The target is an anti-sigma factor antagonist from Alphaproteobacteria.

Target sequence: MNMTEEMRGEVLVLRLAEARLDASKAPALREELIRRVEAGHDRIVLDLSATEFMDSSGLGALVSGLKRMGARGTLAIAGAQGAVARLFQLTRMDRVFALHPSTDAALAQFGV

Starting binder sequence: MDEELERFFEEFKREFKEANESGDLEAAVNLFHLLVILFDASDPSDPEFNEFLAELAIWFVRNISIDREDFFEAVRERLAQ

Modelled complex:
């Protein structure tokens, strides 16, 4: 899976470099998110700015990561645009996820 | 009815049919988990969305052909994590 990671203070930034987040990529993303949550990361920014398409499989992967993190952690979504941003709104998942226009905006919310 | 929301639910159904017909238990469970979370996020103030969810849930139950025992065991394991 094309993804980079970086620590910014105590926040883990994951930048997805996949244009499509669908059934072919969703299992790998879910595994990567859960692994980091289980390693103790409780403040994660997932940058989706390179992603042009996401479907229910991709959304399910994000939900799995969020639920594994639980109430004490935060999974922030950064850079969702176009069809991806509309999918969050359409499914009311903008009520569930903390959405930010950029990674920098998300980091500002964490005080970084 | 919101045409984009209808299209999303039709796509959900298509993905589930493909997973179900191929016996891809993990994909089917992942889609069910998403359905559960959509219900979790639902709000009484959004009756149109809730009506779509109810219809989808009924459709889901009527259209699963994977062995129900295997499916619900996998669901229980996922939700226990």
């Amino acid at each position: 899976m094309n993804m980079t990671e970086e620590m910014r203070g105590e926040v883990l930034v994951l930048r997805l470099a996949e244009a499509r987040l669908d059934a072919s990529k969703a299992p790998a993303l879910r595994e990567e998110l859960i692994r980091r949550v289980e390693a103790g990361h409780d403040r994660i920014v997932l940058d989706l700015s390179a992603t042009e398409f996401m479907d229910s499989s991709g959304l399910g992967a994000l939900v799995s990561g969020l639920k594994r993190m639980g109430a004490r952690g935060t999974l922030a979504i950064a850079g969702a645009q176009g069809a991806v941003a509309r999918l969050f709104q359409l499914t009311r998942m903008d009520r569930v996820f903390a959405l930010h226009p950029s990674t920098d905006a998300a980091l500002a919310q964490f005080g970084v | 009815m919101d045409e984009e929301l209808e299209r999303f639910f039709e796509e959900f159904k298509r993905e589930f049919k493909e997973a179900n017909e191929s016996g891809d238990l993990e994909a089917a469970v992942n889609l069910f988990h998403l359905l559960v979370i959509l219900f979790d996020a639902s709000d009484p103030s959004d009756p149109e969305f809730n009506e779509f969810l109810a219809e989808l849930a009924i459709w889901f139950v009527r259209n699963i052909s994977i062995d129900r025992e295997d499916f619900f065991e996998a669901v229980r394991e996922r939700l226990a994590q």

All structures and binding outcomes described here are computed predictions, with no affinity measurements behind them.

The first design changes leucine 34 to histidine in the binder's second helix. Predicted affinity for the target is reduced relative to the parent, the best design so far, which here is the starting binder. Leu34 rests against target Ser56 and Leu59, whereas the histidine variant cannot be placed reliably. A polar ring probably suits this site less well than an aliphatic side chain.

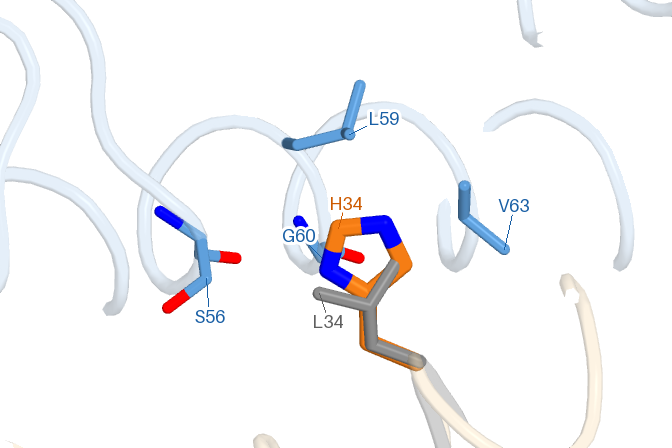
Leucine 34 to histidine, laid onto the parent's pose near target Ser56, Leu59, Gly60 and Val63, with the old side chain gray, the new one orange and target residues blue. Throughout, dashed lines are the polar contacts of just the one model drawn; the text follows the consensus of the predictions, so the two can differ.

With glutamate 4 to aspartate and isoleucine 37 to tyrosine, the predicted interaction gains strength over the parent. In the first helix, Asp4 keeps its contact with target Leu90 and forms a salt bridge with Arg86, which glutamate only lay against. In the second, Tyr37 retains target Val63, Lys67 and Met93 and also reaches Val96. Both charge pairing and wider hydrophobic coverage may contribute, and both changes are carried forward.

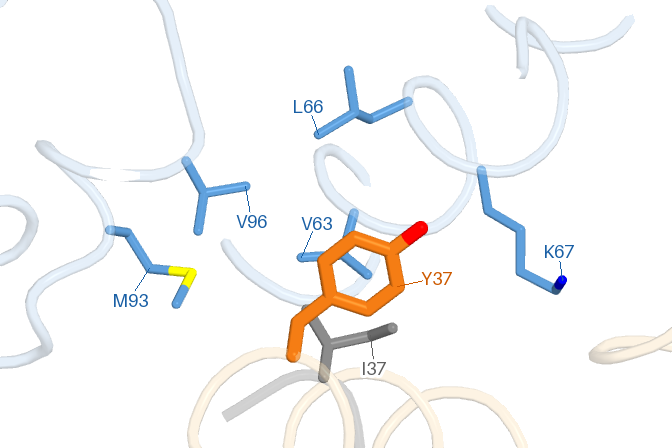
Isoleucine 37 to tyrosine, with target Val63, Leu66, Lys67, Met93 and Val96.

For the histidine 33 to phenylalanine variant, the computed strength of binding grows. Both rings lie against target Lys67 from the second helix, but phenylalanine is plausibly a better partner for the lysine's hydrocarbon stem. Binder Arg78 also gains a hydrogen bond to target Ser64. This design becomes the parent.

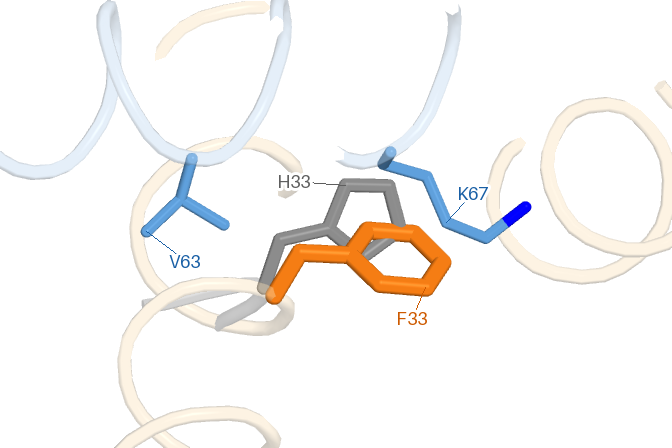
Histidine 33 to phenylalanine, with target Val63 and Lys67.

The modeled complex suggests that aspartate 43 to glutamine with phenylalanine 49 to glutamate greatly loosens binding. In the parent, loop residue Asp43 only grazes target Arg95, while Phe49, in the third helix, lies against target Thr91 and Arg92. The variant has no dependable placement. Trading the ring for a charge is the likelier cause, although neither change is tested alone.

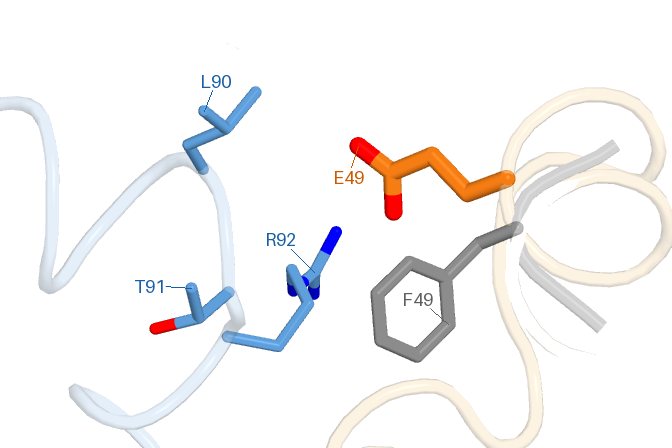
Phenylalanine 49 to glutamate, with target Leu90, Thr91 and Arg92.

Predicted affinity after asparagine 30 to serine and phenylalanine 49 to lysine is sharply reduced. Binder Asn30, in the second helix, hydrogen-bonds to target Arg30 and Ser64, and serine keeps only the latter bond. Lys49 gives up target Thr91 and Arg92 and merely brushes Leu90. Salt bridges to target Arg30, Arg86 and Arg92 also disappear. A second poor result with a charge at position 49 suggests that the aromatic ring matters.

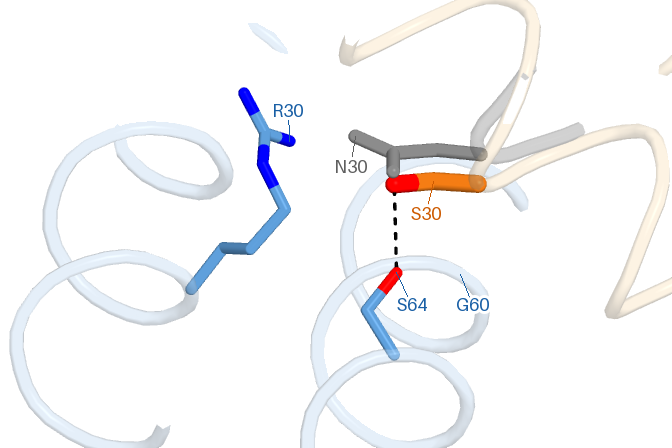
Asparagine 30 to serine, with target Arg30, Gly60 and Ser64.

The interaction made by the leucine 5 to arginine and leucine 38 to isoleucine variant is predicted to lose strength against the parent. Arg5, in the first helix, still meets target Leu90, and Ile38, in the second, still meets target Thr91 and Met93. Nearby, binder Asp4 leaves Leu90 as Phe8 gains it. These modest shifts do not clearly explain the decline, though a charge beside Leu90 may be unfavorable.

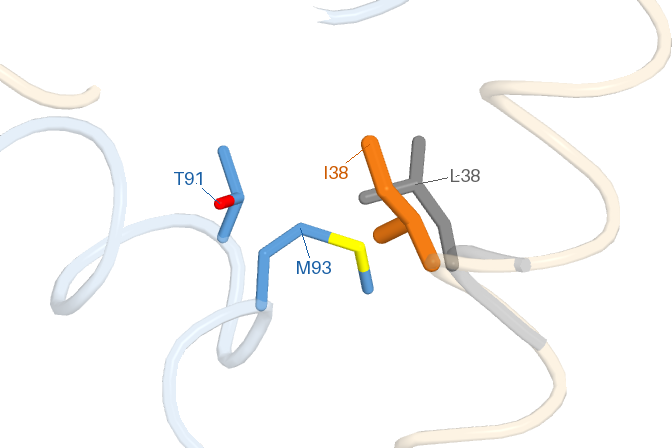
Leucine 38 to isoleucine, with target Thr91 and Met93.

For the alanine 41 to lysine variant, the predicted strength of binding shrinks considerably. Ala41, at the end of the second helix, sits against target Arg92 and makes a backbone hydrogen bond to Arg95. Lysine loses both and touches target Val96 instead, while binder Tyr37 loses target Leu66. A long, positive side chain probably fits poorly beside these arginines.

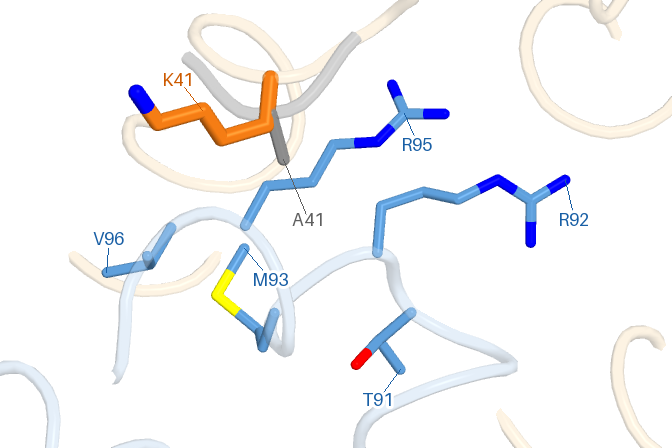
Alanine 41 to lysine, with target Thr91, Arg92, Met93, Arg95 and Val96.

Modeling suggests that asparagine 30 to threonine with leucine 38 to isoleucine leaves binding about the same, so the parent is retained. Thr30 exchanges the hydrogen bonds to target Arg30 and Ser64 for contact with Gly60, and Ile38 keeps target Met93 but not Thr91. The asparagine's bonds thus appear dispensable and isoleucine tolerable, although opposing effects could be canceling.

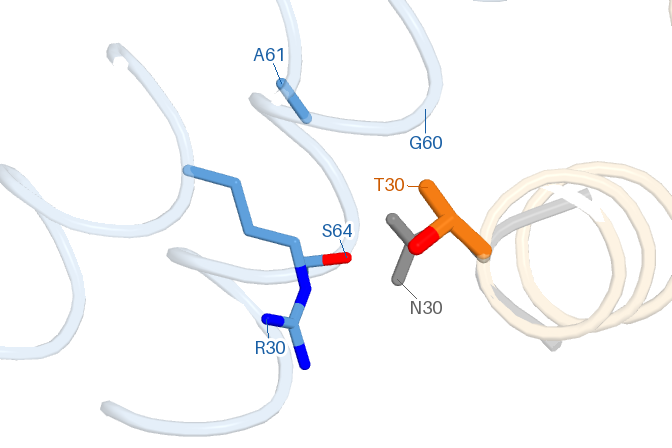
Asparagine 30 to threonine, with target Arg30, Gly60, Ala61 and Ser64.

Computed affinity after leucine 38 to valine is greatly reduced. Valine holds target Met93 but loses Thr91, and binder Phe12 loses target Ser56. Isoleucine also lost Thr91 in the preceding design without an overall penalty, so that contact is an incomplete explanation. Valine, one carbon smaller, may leave too much space unfilled.

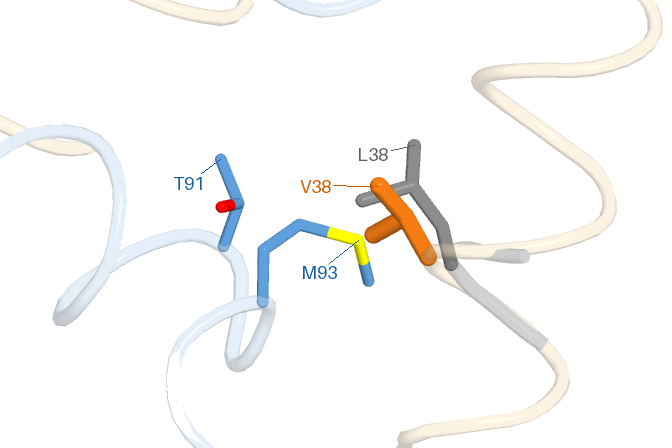
Leucine 38 to valine, with target Thr91 and Met93.

With leucine 38 to alanine and alanine 41 to serine, the predicted interaction loses much of the parent's strength. The model no longer settles on a position for the binder, leaving the contacts with target Thr91, Arg92, Met93 and Arg95 uncertain. The result agrees with a need for bulk at position 38, but the serine's share is unknown.

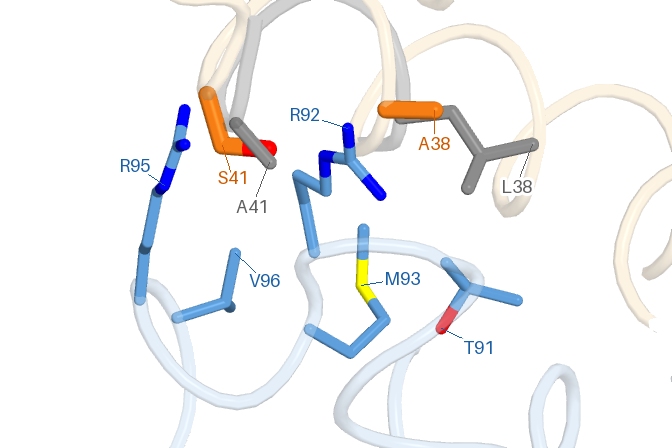
Alanine 41 to serine and leucine 38 to alanine, with target Thr91, Arg92, Met93, Arg95 and Val96.

For the aspartate 46 to asparagine and arginine 78 to isoleucine variant, the expected strength of binding shrinks markedly. Loop residue Asp46 forms salt bridges with target Arg92 and Arg95, whereas neutral asparagine finds no stable partner. Arg78, in the fourth helix, hydrogen-bonds to target Ser64 and, through the backbone, to Lys67, while isoleucine only skims target Arg30 and Lys67. These losses apparently outweigh both removing a like charge near Arg30 and a new salt bridge from binder Asp43 to Arg92.

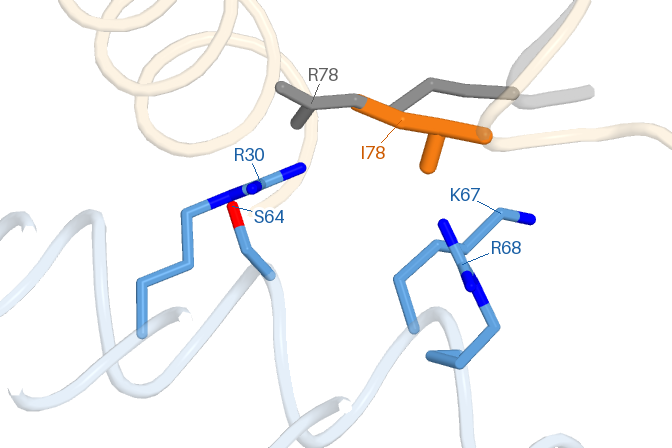
Arginine 78 to isoleucine, with target Arg30, Ser64, Lys67 and Arg68.

The model suggests that leucine 5 to methionine with glutamate 11 to valine, both in the first helix, greatly loosens binding. In the parent, Leu5 contacts target Leu90, and Glu11 hydrogen-bonds to target Ser56 despite the like charge of nearby Asp55. The variant's placement is uncertain. Valine cannot make that side-chain bond, which may matter more than the conservative change at position 5.

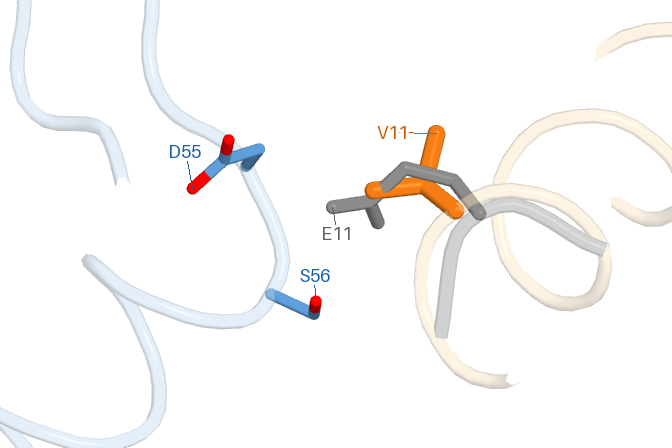
Glutamate 11 to valine, laid onto the parent's pose near target Asp55 and Ser56.

Predicted affinity after glutamate 11 to leucine and phenylalanine 49 to tryptophan is greatly reduced. Again, no reliable arrangement of the complex emerges. Leucine removes the hydrogen-bonding group facing target Ser56, and tryptophan may be too large against target Thr91 and Arg92. Either change could be responsible.

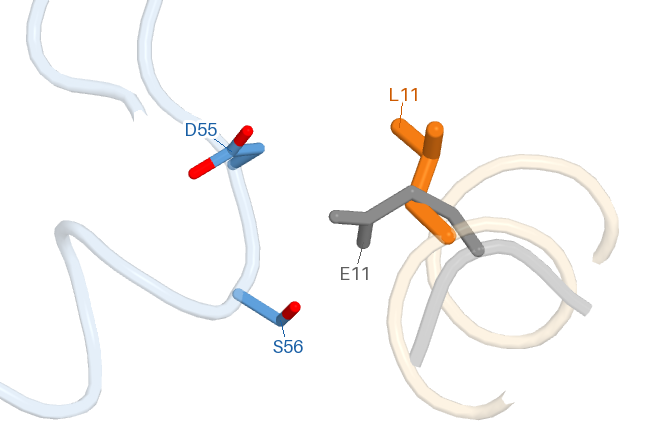
Glutamate 11 to leucine, laid onto the parent's pose near target Asp55 and Ser56.

The interaction made by the asparagine 30 to serine and isoleucine 64 to leucine variant is predicted to gain strength over the parent. Binder Ser30 only lightly touches target Arg30, Gly60 and Ser64, and binder loop position 64 has no consistent target contact with either residue. The contacts do not explain the gain. The serine's presence here does suggest that Lys49 drove the earlier loss when the two were paired. Ser30 and Leu64 are both carried forward.

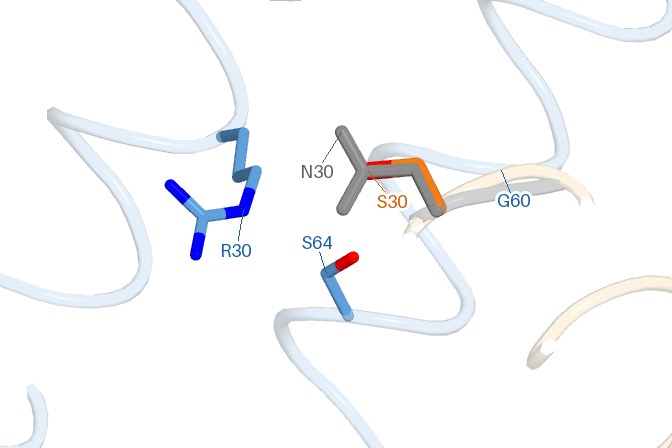
Asparagine 30 to serine, with target Arg30, Gly60 and Ser64.

For the aspartate 43 to tryptophan and glutamine 81 to leucine variant, the modeled strength of binding shrinks sharply. Trp43 finds no lasting partner where aspartate grazed target Arg95, and the terminal Leu81 lies against target Arg68 as glutamine did. Elsewhere, contacts shift along the first helix, and binder Glu11 loses its bond to the backbone of target Ser56. Added hydrophobic bulk in the loops may disturb the fit indirectly.

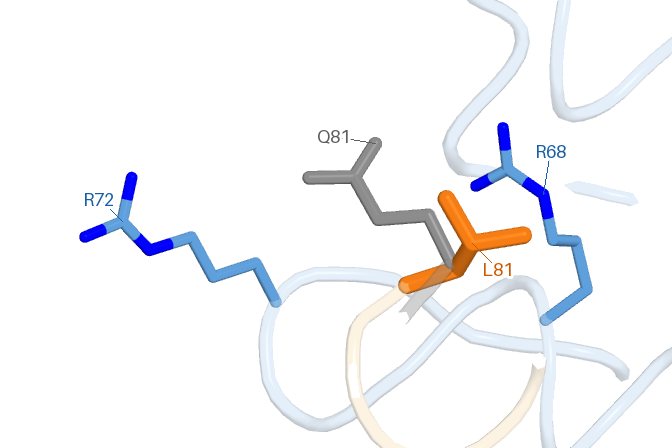
Glutamine 81 to leucine, with target Arg68 and Arg72.

The modeled complex suggests that serine 42 to alanine loosens binding. This loop position exchanges a faint contact with target Arg95 for one with Arg92. Binder Asp43 gains a salt bridge to Arg95, but Ala41 loses its backbone bond to that residue and Tyr37 leaves target Lys67. The serine may help shape the loop that positions these neighbors.

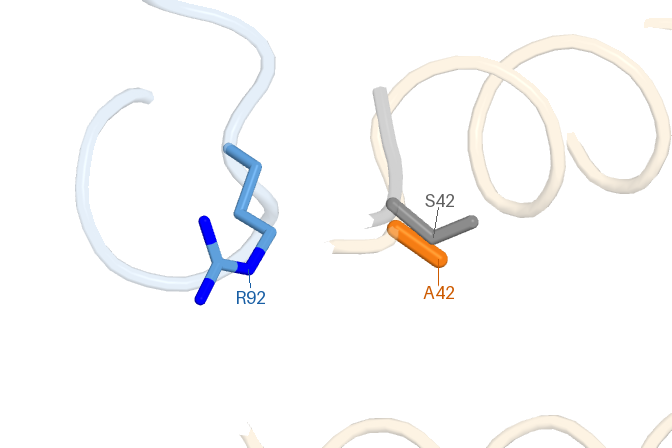
Serine 42 to alanine, with target Arg92.

Predicted affinity after aspartate 40 to lysine is improved. This second-helix aspartate paired with target Lys67 in the starting binder, but in the parent it only brushes target Val96. Lysine makes no persistent target contact, while binder Asp46 regains its salt bridge with target Arg95. Any benefit therefore seems indirect, and the change is kept.

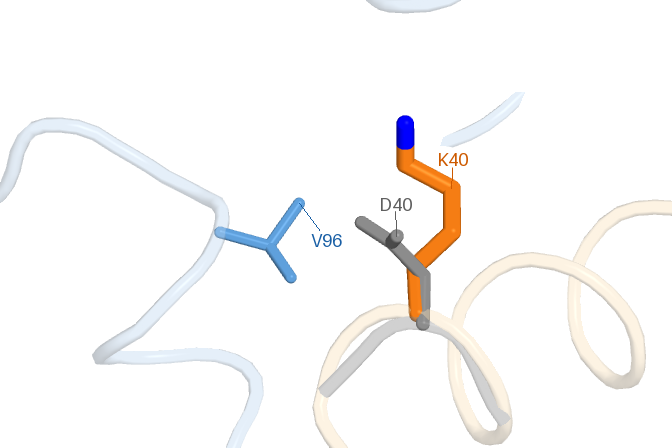
Aspartate 40 to lysine, with target Val96.

This last design is the best overall and is predicted to bind far more strongly than the starting binder, with a confidently modeled interface. It carries Asp4, Ser30, Phe33, Tyr37, Lys40 and Leu64.

Final binder sequence: MDEDLERFFEEFKREFKEANESGDLEAAVSLFFLLVYLFKASDPSDPEFNEFLAELAIWFVRNLSIDREDFFEAVRERLAQ

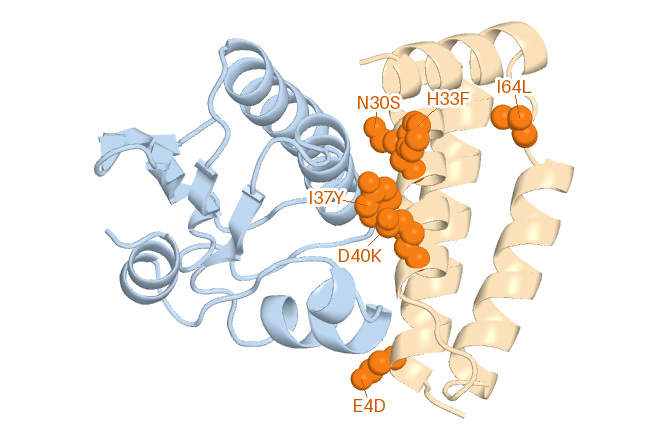
The whole final complex, with the target pale blue, the binder pale orange and the side chains that differ from the start as orange spheres.

For this target, the predictions favor a hydrophobic center on the binder's second helix. Leu34 meets target Ser56, Leu59 and Gly60, Leu38 fills the space at Thr91 and Met93, and aromatic residues at 33 and 37 cover Lys67, with Tyr37 extending across Val63, Leu66, Met93 and Val96. Binder Leu5, Phe8 and Phe49 continue this surface over target Leu87, Leu90, Thr91 and Arg92.

Around that center, the favored designs pair acidic residues with target arginines: Asp4 with Arg86, Glu26 with Arg30, and Asp46 with Arg92 and Arg95. They also keep hydrogen bonds from binder Glu11, Glu15 and Arg78 to target Ser56, Ser57 and Ser64, respectively, despite nearby like charges. Binder positions 41 and 42 are best left as alanine and serine, while position 30 accommodates small polar residues.

The predictions disfavor histidine at binder position 34, a smaller side chain at 38, lysine at 41 and alanine at 42. On the less direct evidence of paired changes, they also disfavor replacing Leu5 or Phe49, neutralizing Asp46, and placing hydrophobic residues at 11, 43, 78 or 81.